Mutations in a minibinder against proteasome assembly chaperone 3

The target is proteasome assembly chaperone 3 from Chironomidae.

Target sequence: MPTNNEAFEYLEAFEISGEHTEFVVQKFQNRTLIIITQFNKIGNFYTVKNQVFNDQNALASRSTQIFDIQQKFGPQSIEIEGAVRYLMNFIDTSHEILISLSLKNPEEIEKEILDKIKDVLTKISVLMK

Starting binder sequence: DDIDFDDEEDLKEFLEFLADFIEILEEVIEQMIKRNRKQAKKGGDDKKSKIRRRIIRRLQKLLQNAKKKYEKYEKELEKFEKQ

Every structure and binding outcome described here comes from a computational prediction, and none has been measured.

The first variant changes the binder's R to Y at position 58 and K to D at position 69, and is predicted to diminish binding sharply. On the second helix, R58 hydrogen-bonds to the backbone of target N40 and rests against target I42. The tyrosine lies along target N40, K41 and I42, bonding to the I42 backbone, while position 69 has no lasting contact either way. These local changes do not explain so large a drop, although binder D20 also loses its salt bridge to target K72. The starting design remains the current lead.

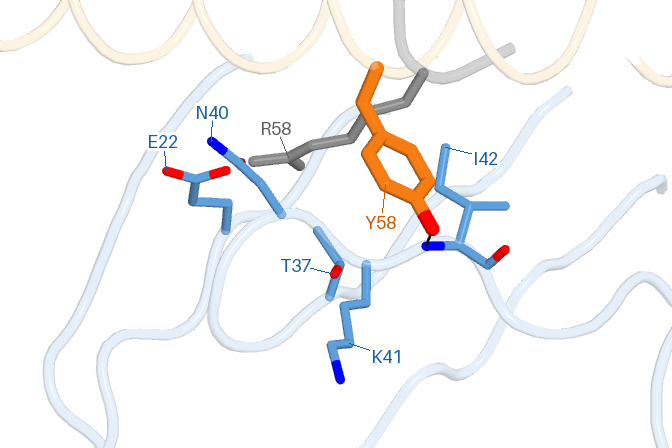
R to Y at position 58 beside target N40, K41 and I42, with the old side chain gray, the new one orange and target residues blue. In every panel, a dashed line is a polar contact in that particular model; only those that persist from model to model count as bonds in the text.

Changing D to N at position 20 and Q to E at position 31 is strongly disfavored by the calculation. Both sit on the first helix. The neutral asparagine gives up the salt bridge to target K72, and the glutamate leaves target F28 to graze target E9, another acid. Lost charge pairing, lost packing or both could be responsible.

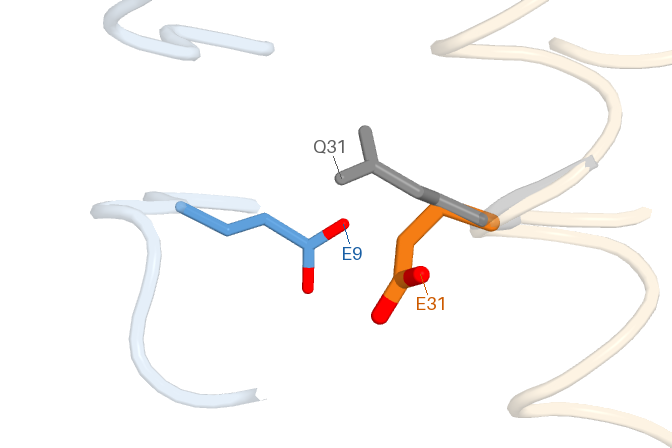
Q to E at position 31 near target E9, with the old binder superimposed on the new pose.

A variant with V to L at position 28 and L to I at position 62 is predicted to diminish binding. Position 28 still meets target L33, and position 62 adds target I42 to its contacts with F45 and F73. Binder E27, however, loses its links to target N30 and R31, so the altered shapes may disturb the surrounding fit even though both remain hydrophobic.

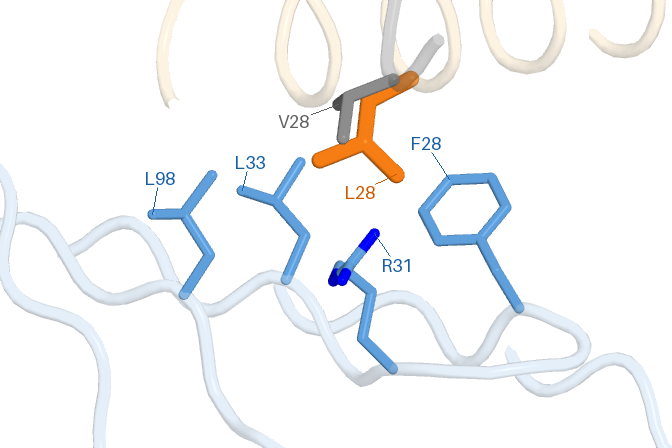
V to L at position 28 among target F28, R31, L33 and L98.

The calculation heavily disfavors M to T at position 32 with A to Y at position 66. The methionine reaches target Q26 and L33, whereas the shorter threonine only hydrogen-bonds to Q26. The tyrosine makes a new contact with target F73. One reading is that these additions cannot replace the methionine's nonpolar packing, though the bridge from binder D20 to target K72 also disappears.

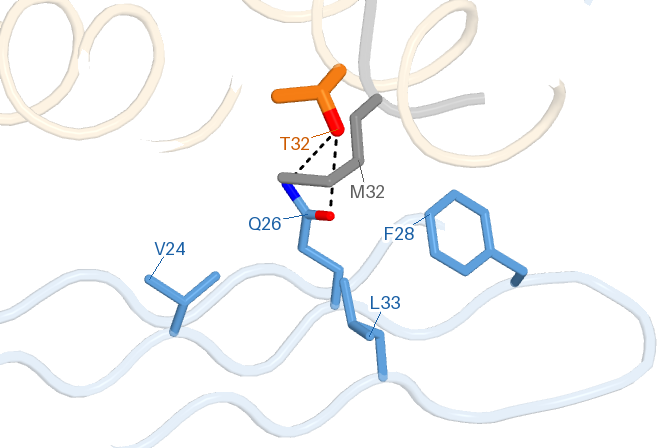
M to T at position 32 with target V24, Q26, F28 and L33.

With Q to Y at position 31 and I to D at position 55, predicted binding falls steeply. In the current lead, Q31 lies against target F28 and I55 against target I35 and I42. The variant cannot be placed reliably on the target, so its contacts are unknown. Burying a carboxylate against isoleucines would be costly and is a plausible cause.

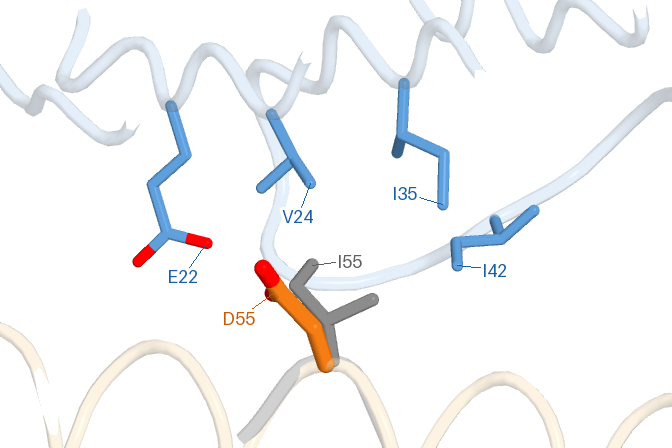
I to D at position 55 near target V24, I35 and I42, with the variant overlaid on the earlier design's pose.

Pairing K to R at position 48 with I to K at position 55 is predicted to diminish binding greatly. Binder K48 originally touches target L11, but again no dependable arrangement emerges for the variant. Since arginine preserves the charge at 48, suspicion falls on position 55, where the hydrophobic surface of target I35 and I42 seems to reject a charge of either sign.

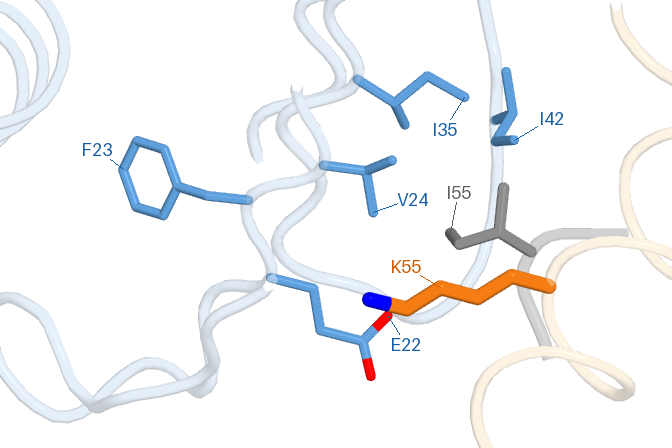
I to K at position 55 near target E22, I35 and I42, with the variant overlaid on the earlier design's pose.

Mutating Q to M at position 31 and L to V at position 59 is strongly disfavored by the calculation. The methionine keeps target F28 and adds Q26. The leucine spans target I42 and F45, but the shorter valine only brushes I42, which suggests that position 59 needs reach as well as hydrophobicity.

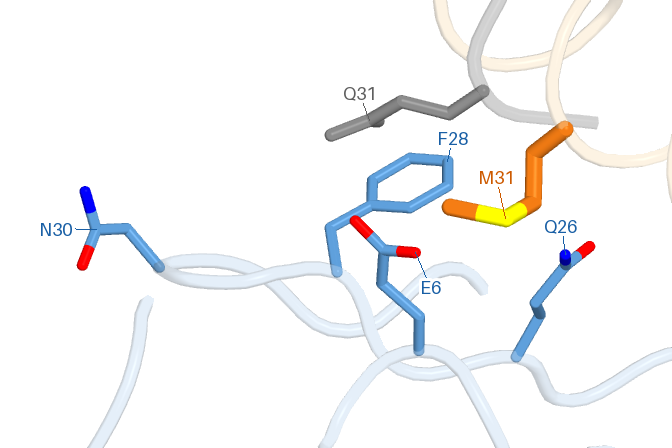
Q to M at position 31 beside target Q26, F28 and N30.

For D to P at position 20 with V to I at position 28, the prediction is a large loss of binding. The isoleucine retains target L33 and gains F28, while the proline abandons the salt bridge to target K72. Proline also lacks the backbone hydrogen-bond donor that a helix uses, so it may distort the first helix.

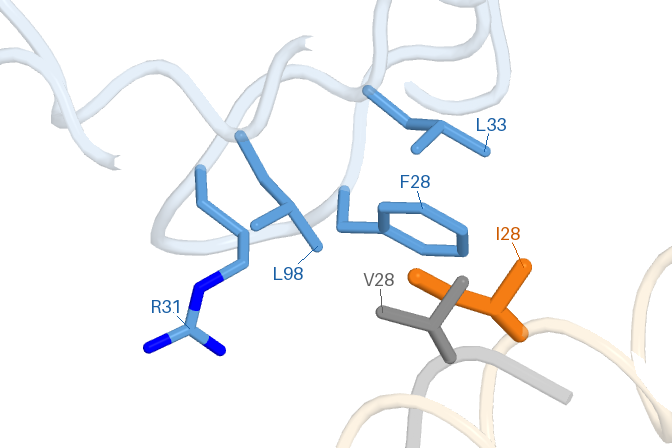
V to I at position 28 among target F28, R31, L33 and L98.

The calculation disfavors F to L at position 21 combined with R to L at position 58. Binder F21 contacts target F45, K72 and F73, and its replacement keeps only F45. Leucine at 58 sits against target N40 and I42 but cannot make the arginine's hydrogen bond. Each mutation gives something up, and their effects cannot be separated here.

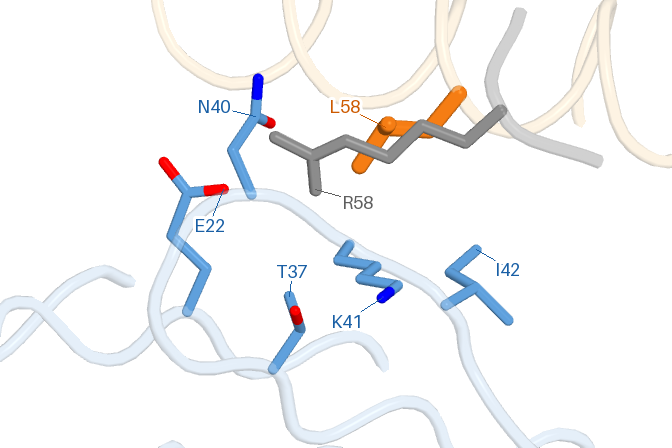
R to L at position 58 beside target N40, K41 and I42.

Together, Q to M at position 31 and Q to D at position 39 are predicted to diminish binding. This time the methionine meets target Q26 in place of F28. Position 39 loses a glancing contact with target E9, where an aspartate might be repelled. Binder D20 also switches from target K72 to R31, so the cause need not be local.

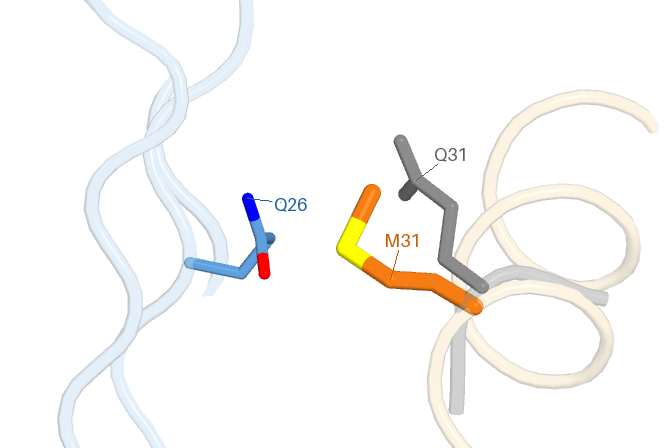
Q to M at position 31 near target Q26, with the old binder superimposed on the new pose.

A variant carrying I to K at position 24 and Q to H at position 31 is heavily disfavored by the calculation. The histidine preserves the contact with target F28. Binder I24 nestles against target R31 and L98, whereas the lysine loses L98 and brings a positive charge close to R31. Repulsion and lost hydrophobic contact at 24 are the likelier explanation.

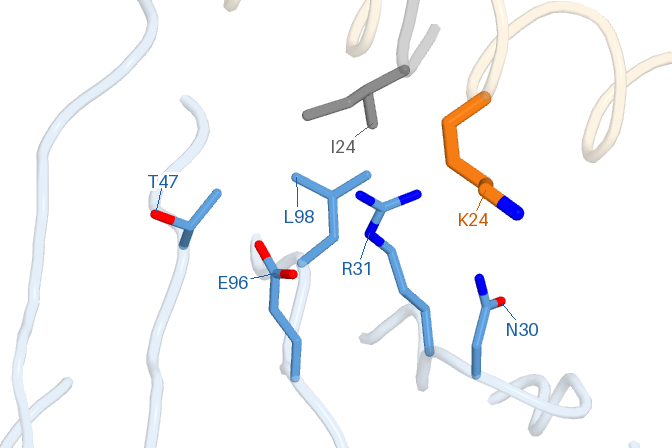
I to K at position 24 with target N30, R31, E96 and L98.

Predicted binding diminishes with Q to M at position 31 and L to Y at position 62. The methionine trades target F28 for A7. The tyrosine keeps target F45 and F73, adds I42 and hydrogen-bonds to the G43 backbone, but binder D20 and F21 both lose target K72. Richer contacts at one site may come at the expense of the fit elsewhere.

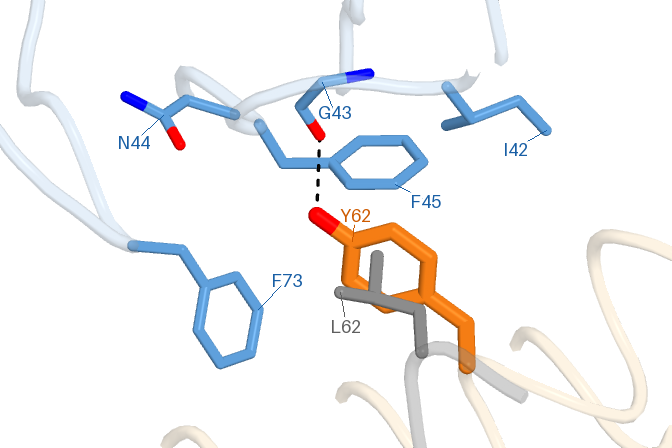
L to Y at position 62 beside target I42, G43, F45 and F73.

Changing M to Q at position 32 and I to H at position 51 is predicted to diminish binding severely. The glutamine leaves target Q26 and L33 to hydrogen-bond with E9, and the histidine contacts target E12 and A13 where the isoleucine covered L11 and E12. The binder also shifts on the target, consistent with polar replacements loosening its hold on L33 and L11.

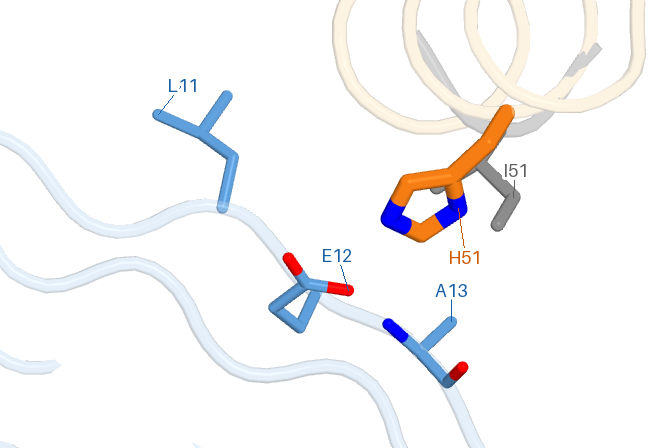
I to H at position 51 near target L11, E12 and A13, with the old binder superimposed on the new pose.

Pairing R to Y at position 52 with R to L at position 58 is predicted to boost binding. The tyrosine gives up a salt bridge to target E9, keeps L11, and extends to V24 and Q26, hydrogen-bonding to the latter. A ring tipped with a hydroxyl seems well suited to this partly nonpolar strand surface. Leucine at 58 again rests on target N40 and I42. Its earlier appearance in a disfavored pair points toward the tyrosine, but neither mutation is tested alone. Both are carried forward in what is now the current lead.

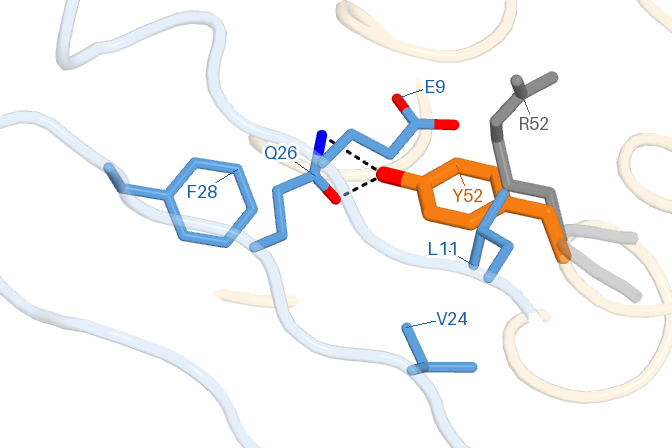
R to Y at position 52 with target E9, L11, V24 and Q26.

On this background, D to R at position 20 with L to I at position 25 is disfavored by the calculation. The isoleucine firms up a marginal contact with target F45. The arginine removes the salt bridge to target K72 and approaches target R31, so reversing the charge beside these basic residues probably outweighs the added packing.

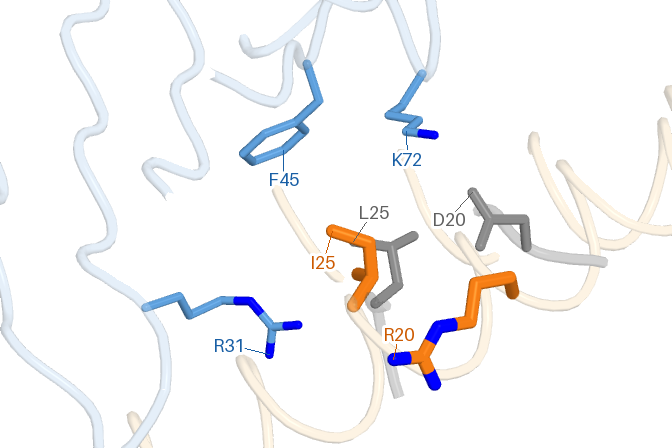
L to I at position 25 and D to R at position 20 near target R31, F45 and K72.

The calculation strongly disfavors F to Y at position 21 together with L to Y at position 25. Position 21 keeps target F73 but loses F45 and K72, while the tyrosine at 25 settles against F45. The bridge from binder D20 to target K72 also breaks. Larger, hydroxyl-bearing side chains a helical turn apart may crowd this patch.

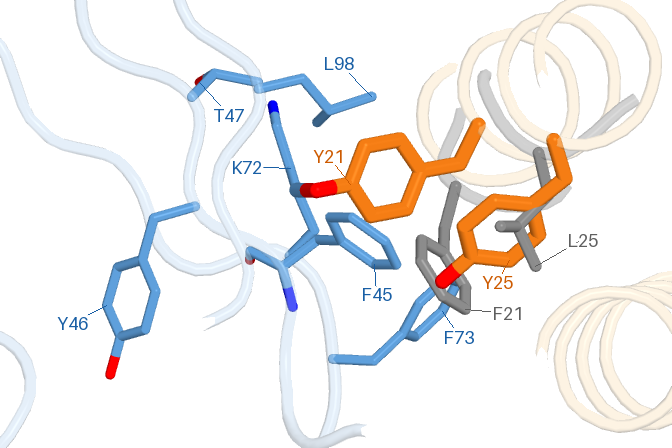
F to Y at position 21 and L to Y at position 25 among target F45, K72, F73 and L98.

A variant with I to R at position 3 and F to N at position 17 is favored by the calculation. Position 3, in a loop, goes from no stable contact to skimming target Q76. On the first helix, F17 leans on target Q71 and K72, and the asparagine instead hydrogen-bonds to the Q71 backbone and to K72. An amide plausibly suits these polar partners better, though the arginine may contribute. The bond from binder E27 to target N30 is lost, as in many disfavored variants, so it appears dispensable. This variant becomes the current lead.

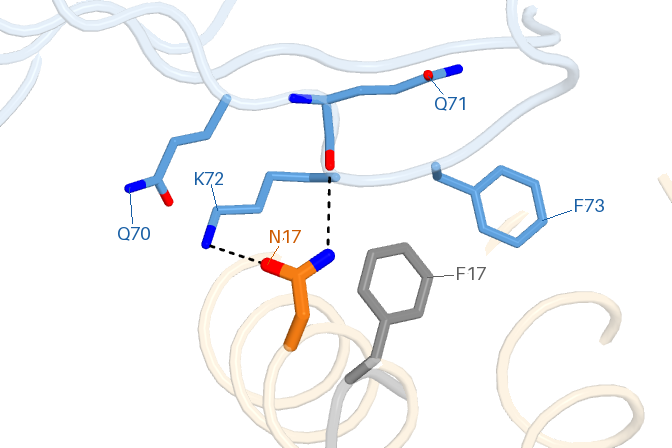
F to N at position 17 beside target Q70, Q71, K72 and F73.

Mutating F to G at position 21 and K to H at position 47 leaves predicted binding essentially unchanged. Neither residue at 47 holds a steady contact. The glycine loses target F45 and scarcely reaches K72 and F73, so the result is surprising. New contacts from binder I22, I24 and L25 to target F73, L98 and F45, respectively, may compensate, although binder L59 and L62 also lose F45. The mutations are not adopted.

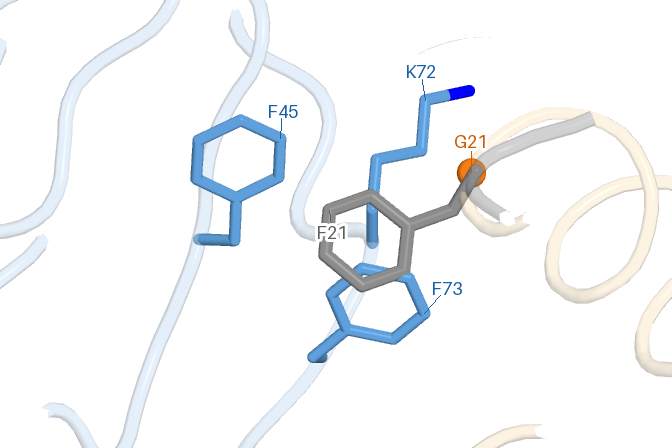
F to G at position 21 with target F45, K72 and F73.

The best design overall carries I to R at position 3, F to N at position 17, R to Y at position 52 and R to L at position 58. It is predicted to bind better than the starting design, and its interface is modelled with confidence.

Final binder sequence: DDRDFDDEEDLKEFLENLADFIEILEEVIEQMIKRNRKQAKKGGDDKKSKIYRRIIRLLQKLLQNAKKKYEKYEKELEKFEKQ

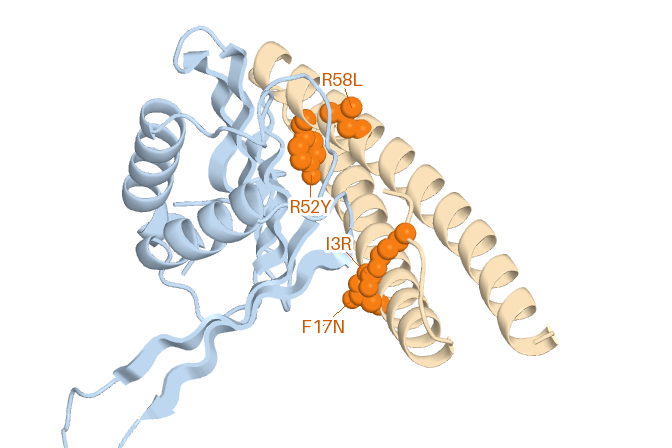
The whole final complex, with the target pale blue, the binder pale orange and side chains that differ from the start as orange spheres.

The predictions favor a binder whose two helices cover the target's exposed hydrophobic residues. Because every mutation comes paired with another, the preferences at single positions are inferences. On the second helix, they point to aliphatic side chains of the existing size: I51 on target L11, I55 and L59 on target I35 and I42, and L62 on target F45 and F73. On the first, they support I24 beside target R31, V28 and Q31 on target F28, and M32 on target L33. Binder F21 covers target F45 and F73, but its ring seems replaceable in at least one setting.

Around this core, the calculation favors Y52 bonding to target Q26 together with L58 along the target's N40 to I42 loop, and N17 bonding to target Q71 and K72 in the company of binder R3. It also supports keeping the binder's acidic D20 and E27 facing target K72 and R31. It argues against charge at 55, positive residues at 20 or 24, proline at 20, a shorter side chain at 59, polar replacements at 32 and 51, and tyrosines at both 21 and 25. Added contacts alone are a poor guide, since many variants that gain them are still predicted to bind less well.